The target was a PqqD family protein from Alphaproteobacteria.

Target sequence (residues cited without a prefix): MRGYTMDRFDPATLIASDPEVVGCTLGDGSALLNLRTNIYYSLNEVGSFVWNAVGEPVPFAHLVERVCTQFGAPAEVVESDLTHLVRKLDAAGLVQCTLQ

Starting antibody Fv (heavy chain H: and light chain L:, each numbered sequentially): VH: QITLKESGPTLVKPTQTLTLTCTVSGFSGPWDDDHWIRQPPGKALEWLGVIAGETIIAYNAAFMSRLTITKDNSKNQVVLTMNNMDPVDTATYYCARSREGELYFPYWGQGTLVTVSS VL: DIQMTQSPSSLSASVGDRVTITCKASQDISNYLAWYQQKPGKAPKLLIYDATNRHTGVPDRFSGSGYGTDFTFTISSLQPEDIATYFCQQDDIYIPTFGQGTKLEIK

Predicted complex (target, then binder):
Amino acid sequence: MRGYTMDRFDPATLIASDPEVVGCTLGDGSALLNLRTNIYYSLNEVGSFVWNAVGEPVPFAHLVERVCTQFGAPAEVVESDLTHLVRKLDAAGLVQCTLQ
Amino acid sequence: QITLKESGPTLVKPTQTLTLTCTVSGFSGPWDDDHWIRQPPGKALEWLGVIAGETIIAYNAAFMSRLTITKDNSKNQVVLTMNNMDPVDTATYYCARSREGELYFPYWGQGTLVTVSS
Amino acid sequence: DIQMTQSPSSLSASVGDRVTITCKASQDISNYLAWYQQKPGKAPKLLIYDATNRHTGVPDRFSGSGYGTDFTFTISSLQPEDIATYFCQQDDIYIPTFGQGTKLEIK
């Protein structure tokens, strides 16, 4: 759904790739095609890491921890950046977000 | 208070590559999405693509083989590169900004007419 | 892609008239529809989003209605400064697509 505000995700929210999205590695990132919308996406290195991490459902808090570890960044910054990245992915229909 | 301005060549020959730069000045949020949209003379607007933050780029499938969108946050610039230009690509090119995850456009640049001609 | 069909393609009206423009989507887009005003040589200006909501600073003579596939844009009392082309745009999850526009002239 569109029209997101800057609200934070609940730490327990499960993030998972949408089954109607096909993807492959392209250079340092990923190329995605949403089969429902027929829109093509290019993700950079950070976006690709997140995309691969949500191949199985993962709690938002765990995703934050993985990104912190992988890129050596402070948790507060990563939580903010991931909130927006996941919202953009969700708005594009690339992921499913499920509370609990 | 936010201003977008397109810059680049106004005349391009067939087969050449077009490069346009959108400079954003005023309040600029890192979460807003930047789009390229064009309007052929007398025709409807056509959405070309979006760059969302530094992580996600999306393209209209009709143009994806010829388009690259990049962003230089240090200069507040979004760059459109479109390969293999053809006379049918003659249009006014706009950059536009939407709020995060939205696909309607409260903010537009003034537009730049690009003519593709021998 | 979702096709947006507007009618009429042009119209002429007098100051003070009520003007109605319609937009039809080729498939259900719920309320994900925007209306724009474009004057010659200028960028589009957003008037209405989510089918019915006026954007900040837009006069209340401009309104929108509809849901699903059939949408209506209305100017309740036409003013001289309203000479422009008006067009709709679907902004559902699909690739954004635009109507070809309705050219509005004052008699």

All structures, and all gains, losses and neutral effects, were computed rather than measured.

In step 1, H:W31->D in CDR-H1 greatly reduced predicted binding. The tryptophan had rested against the helical target residues D81 and H84, with a hydrogen bond to H84 and another from its backbone to K88. The variant could not be placed reliably on the target. Aspartate probably removed a broad packing surface and brought a negative charge close to D81.

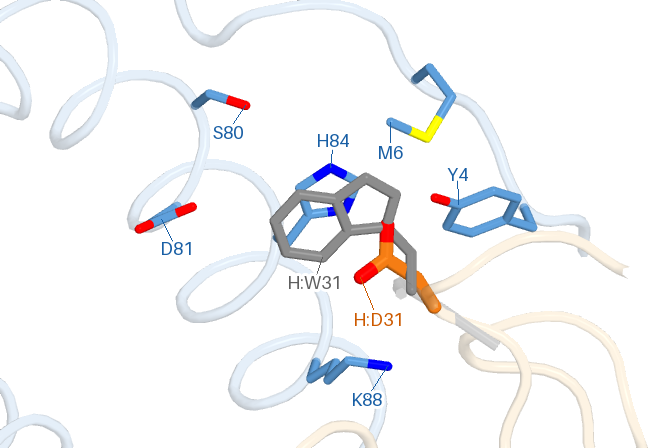
H:W31->D near D81, H84 and K88, with the old side chain in gray, the new one in orange and target residues in blue. In every panel, a dashed line is a polar contact in that particular model; the description keeps to bonds found in a majority of the models.

Step 2, H:G53->P + H:E100->R, was computed to be strongly unfavorable. In CDR-H2, H:G53 had only grazed K88, whereas H:E100 in CDR-H3 had packed against H84 and K88, hydrogen-bonding to the former and forming a salt bridge with the latter. No dependable complex was obtained. Charge reversal beside K88 or a loop constrained by proline could each have been responsible.

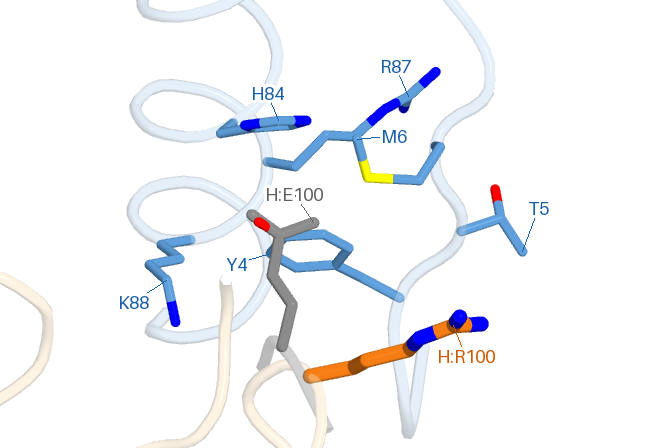
H:E100->R with target residues including H84, R87 and K88.

In step 3, H:L103->D in CDR-H3 improved predicted binding, and the variant became the template, the design on which further substitutions were made. Leucine had made marginal contact with R2, and aspartate had no stable partner, although H:T55 gained packing against L85. An acidic group may have suited the surroundings of R2, but direct contacts did not explain the gain.

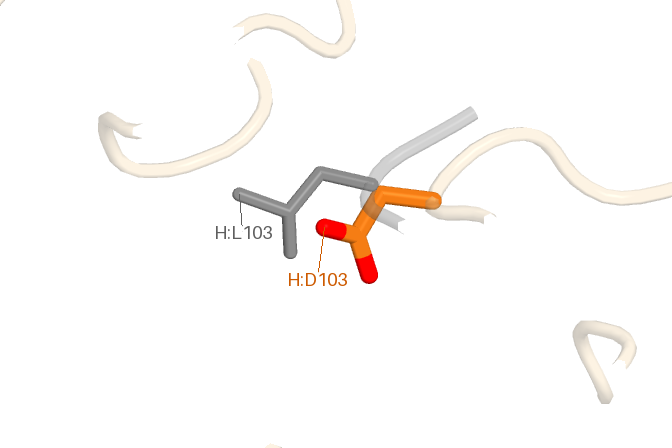
H:L103->D, with no target residue close enough to be drawn.

Step 4 repeated H:W31->D on the new template, and computed binding again went down sharply. The tryptophan had held the same contacts with D81, H84 and K88, and without it the binding mode was again uncertain. The CDR-H3 substitution had apparently not relieved the dependence on this ring.

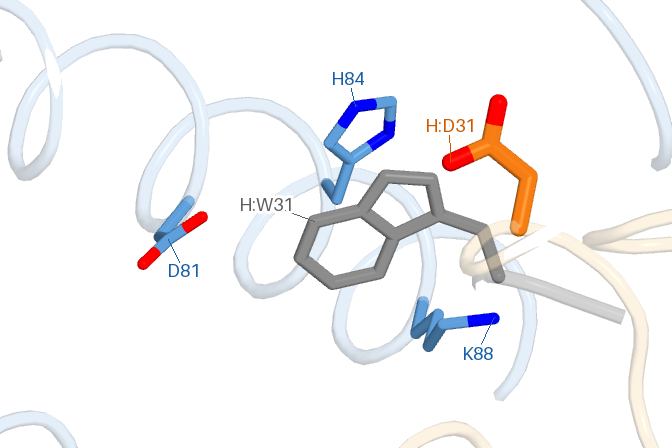
H:W31->D with target residues D81, H84 and K88.

L:I93->E in CDR-L3, step 5, was predicted to be beneficial and was carried forward. Isoleucine had merely brushed R2 and I39, whereas glutamate formed a salt bridge with R36 in a target loop. Exchanging an underused hydrophobic group for a charge partner plausibly helped, though other contacts also shifted. Packing appeared between H:W31 and K88, H:E100 and Y4, and H:D103 and M1, while H:W31 lost its hydrogen bond to H84.

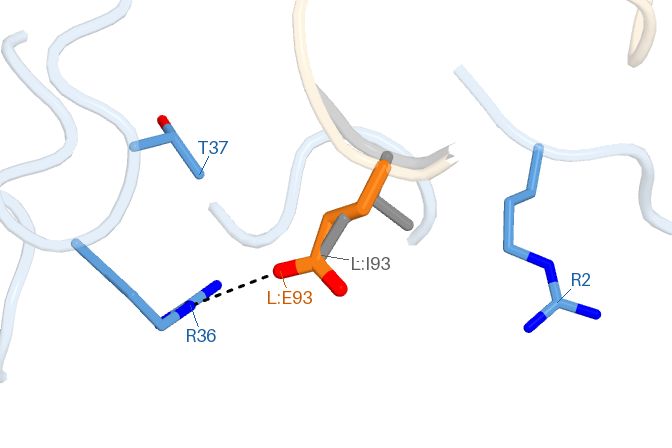
L:I93->E with target residues R2, R36 and T37.

In step 6, H:E54->T in CDR-H2 ranked worse than the template and was not kept. Both residues hydrogen-bonded to N44 through their backbone, so the contacts did not account for the cost of the shorter, uncharged side chain.

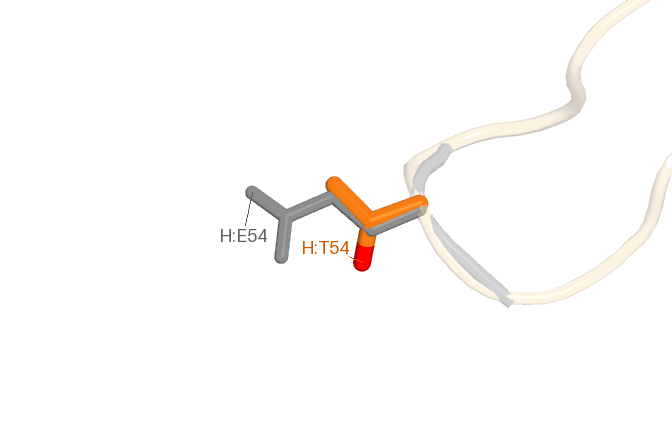
H:E54->T, with no target residue within drawing range.

Step 7, the neighboring H:T55->G, left predicted binding essentially unchanged, and the template was retained. Threonine had packed against N44 and shared a main-chain hydrogen bond with it, while glycine only skimmed S42 and N44. H:E54 gave up its own bond to N44 and settled against H84 and L85, and H:W31 traded its K88 contacts for a hydrogen bond to H84. The flexibility of glycine seemed to let the loop shift toward the helix, with gains and losses roughly balanced.

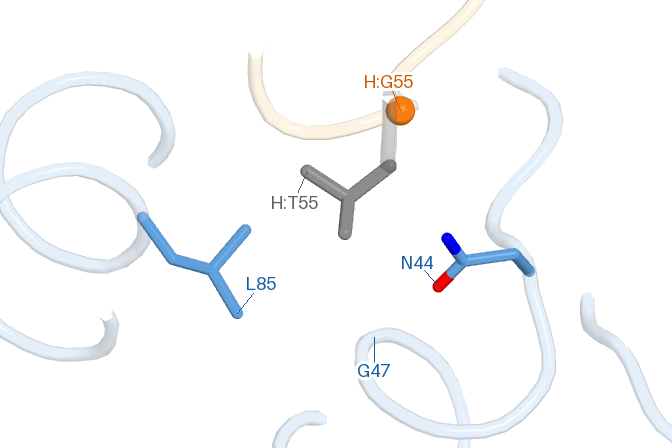
H:T55->G with target residues N44, G47 and L85.

H:R99->N in CDR-H3, step 8, was predicted to be neutral and was not adopted. Neither side chain engaged the target persistently, consistent with the loss of this positive charge mattering little.

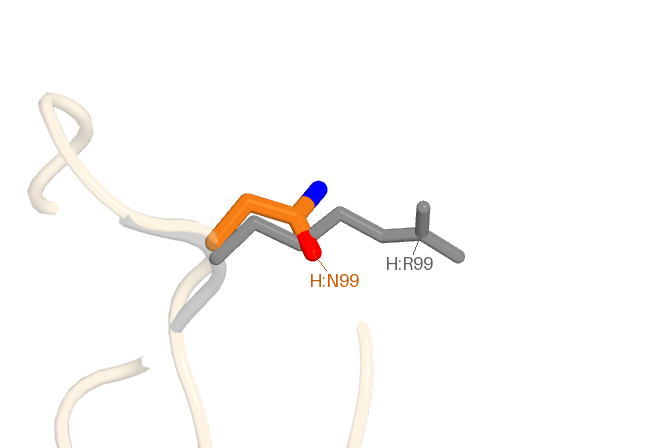
H:R99->N, with no target residue near enough to appear.

In step 9, H:I57->L + H:D103->I ranked far worse than the template. Leucine in CDR-H2 preserved the main-chain hydrogen bond with the strand residue S42 and added packing there, but nearby H:Y59 lost both its main-chain bond and its packing with Y40. In CDR-H3, isoleucine retained neither the packing of H:D103 against M1 nor its hydrogen bond to the M1 backbone. A new salt bridge from H:E100 to R87 evidently did not compensate. Weakened strand pairing, release of the target's N-terminus, or both could have caused the decline.

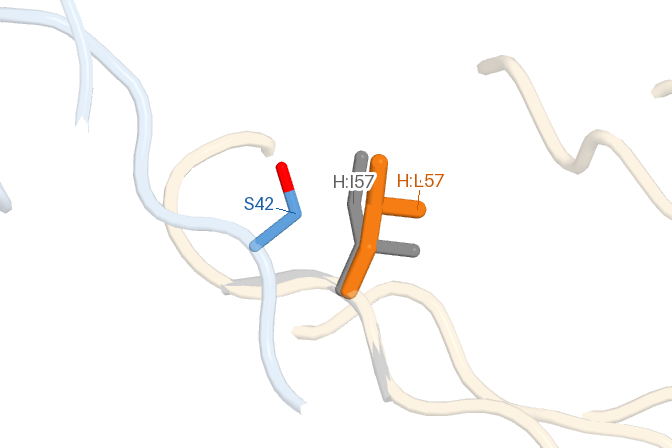
H:I57->L with target residue S42.

Step 10 combined H:E100->Y + L:Y94->S, which was predicted to be strongly deleterious. Tyrosine at H:100 still packed against Y4, M6 and K88, reached R87 and hydrogen-bonded to the K88 backbone. However, it lacked the glutamate's salt bridge with K88, its hydrogen bonds to Y4 and H84, and its packing against H84. In CDR-L3, serine gave up the contact of L:Y94 with T37 and only just reached I39. The lost polar network was a plausible cause, but the two effects were not separated.

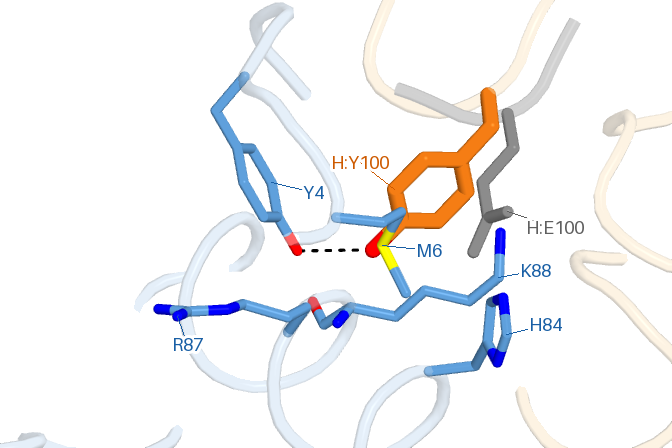
H:E100->Y with target residues Y4, M6, H84, R87 and K88.

With L:I95->W in step 11, computed binding stayed about level, and the template stood. Both side chains at this CDR-L3 position lay against the strand residue I39. The site appeared to have room for a larger hydrophobic group without offering it another partner.

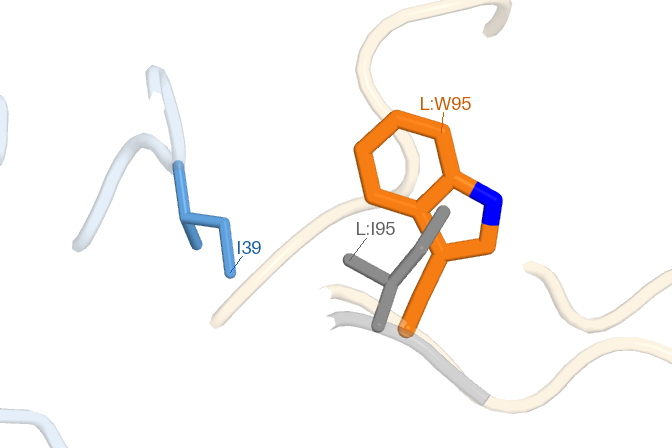
L:I95->W with target residue I39.

Step 12, H:E54->T + H:T55->G, was computed to be favorable and supplied the next template. Both positions gave up their backbone hydrogen bonds to N44, and H:T54 instead packed against H84, L85 and K88. H:W31 regained its hydrogen bond to H84 while losing its K88 contacts, and H:I56 no longer packed against Y41. Separately, these substitutions had been unfavorable and neutral, respectively, so the benefit depended on the pair. Glycine probably freed H:54 to approach the helix, where the compact, methyl-bearing threonine suited L85 better than a charged glutamate did.

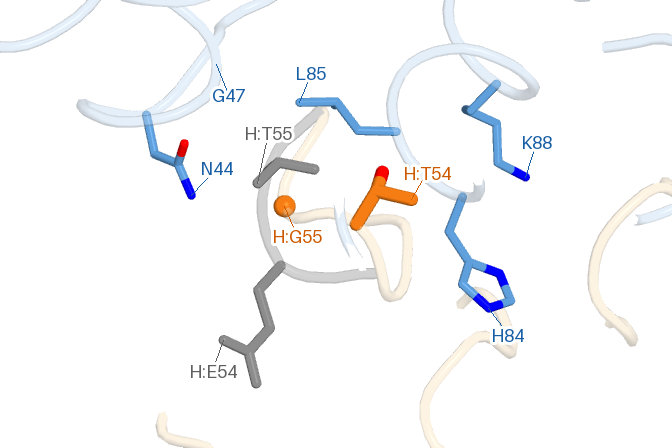
H:E54->T + H:T55->G with target residues including N44, H84, L85 and K88.

In step 13, L:E93->Q + L:Y94->Q made little difference to predicted binding and was not kept. In this template L:E93 no longer showed its salt bridge with R36 and touched T37 and I39 only lightly, while L:Y94 packed against T37. The glutamines made glancing contacts with R2 and I39, respectively. This part of CDR-L3 therefore seemed to contribute little in this background.

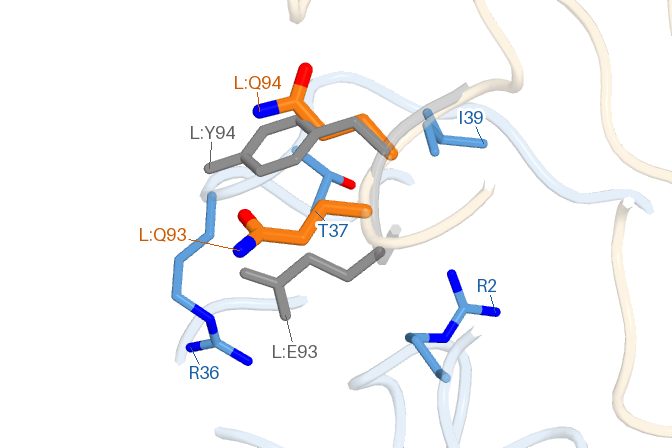
L:E93->Q + L:Y94->Q with target residues R2, R36, T37 and I39.

H:E100->I, step 14, sent computed binding steeply down. The template's glutamate had hydrogen-bonded to Y4 and H84 and packed against both and M6, whereas the variant yielded no trustworthy pose. Because the K88 salt bridge was already absent, the result suggested that the reach and hydrogen bonding of glutamate mattered in themselves. A branched, nonpolar isoleucine could supply neither.

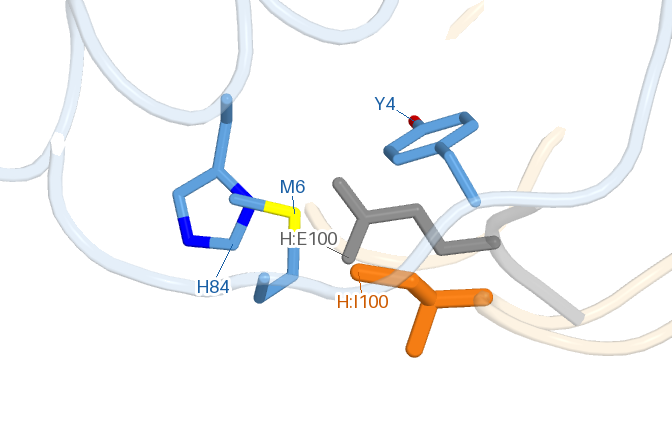
H:E100->I laid onto the template's pose, with target residues Y4, M6 and H84.

In step 15, H:W31->L greatly reduced predicted binding. Tryptophan had packed against D81 and H84 and hydrogen-bonded to H84, and the leucine variant could not be positioned with confidence. Together with the aspartate variants, this implied that neither charge nor hydrophobicity alone could replace the large, flat, hydrogen-bonding indole.

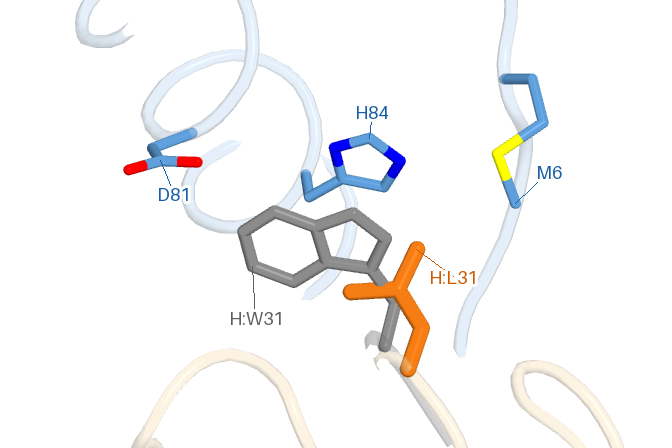
H:W31->L with target residues M6, D81 and H84.

The best design overall was that of step 12, carrying H:E54->T + H:T55->G + H:L103->D + L:I93->E. It ranked far better than the start, and its interface was predicted with confidence.

Final sequence: VH: QITLKESGPTLVKPTQTLTLTCTVSGFSGPWDDDHWIRQPPGKALEWLGVIAGTGIIAYNAAFMSRLTITKDNSKNQVVLTMNNMDPVDTATYYCARSREGEDYFPYWGQGTLVTVSS VL: DIQMTQSPSSLSASVGDRVTITCKASQDISNYLAWYQQKPGKAPKLLIYDATNRHTGVPDRFSGSGYGTDFTFTISSLQPEDIATYFCQQDDEYIPTFGQGTKLEIK

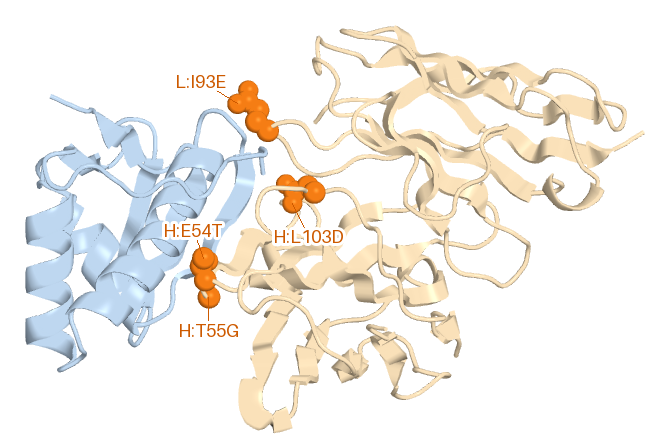
The final complex, with the target in pale blue, the binder in pale orange and side chains that differ from the start as orange spheres.

Overall, the predictions favored a binder that engaged both the target helix around H84 and the strand around Y40. At the helix, they favored tryptophan at H:31 and glutamate at H:100, each hydrogen-bonded to H84, and threonine at H:54 only when accompanied by glycine at H:55. The acidic H:D33 paired with K88, and the hydrophobic H:I56 lay against L43, L85, K88 and L89, although neither was varied. Along the strand, H:I57 and H:Y59 made main-chain bonds with S42 and Y40, supported by packing from H:A58 and H:M64.

At the periphery, aspartate was preferred to leucine at H:103, near M1, and glutamate to isoleucine at L:93, although glutamines at L:93 and L:94 were tolerated together. Either isoleucine or tryptophan served at L:95 against I39. The predictions argued against smaller side chains at H:31 and isoleucine at H:100. They also disfavored the combinations that put arginine or tyrosine at H:100, or that loosened the contacts with Y40 and M1.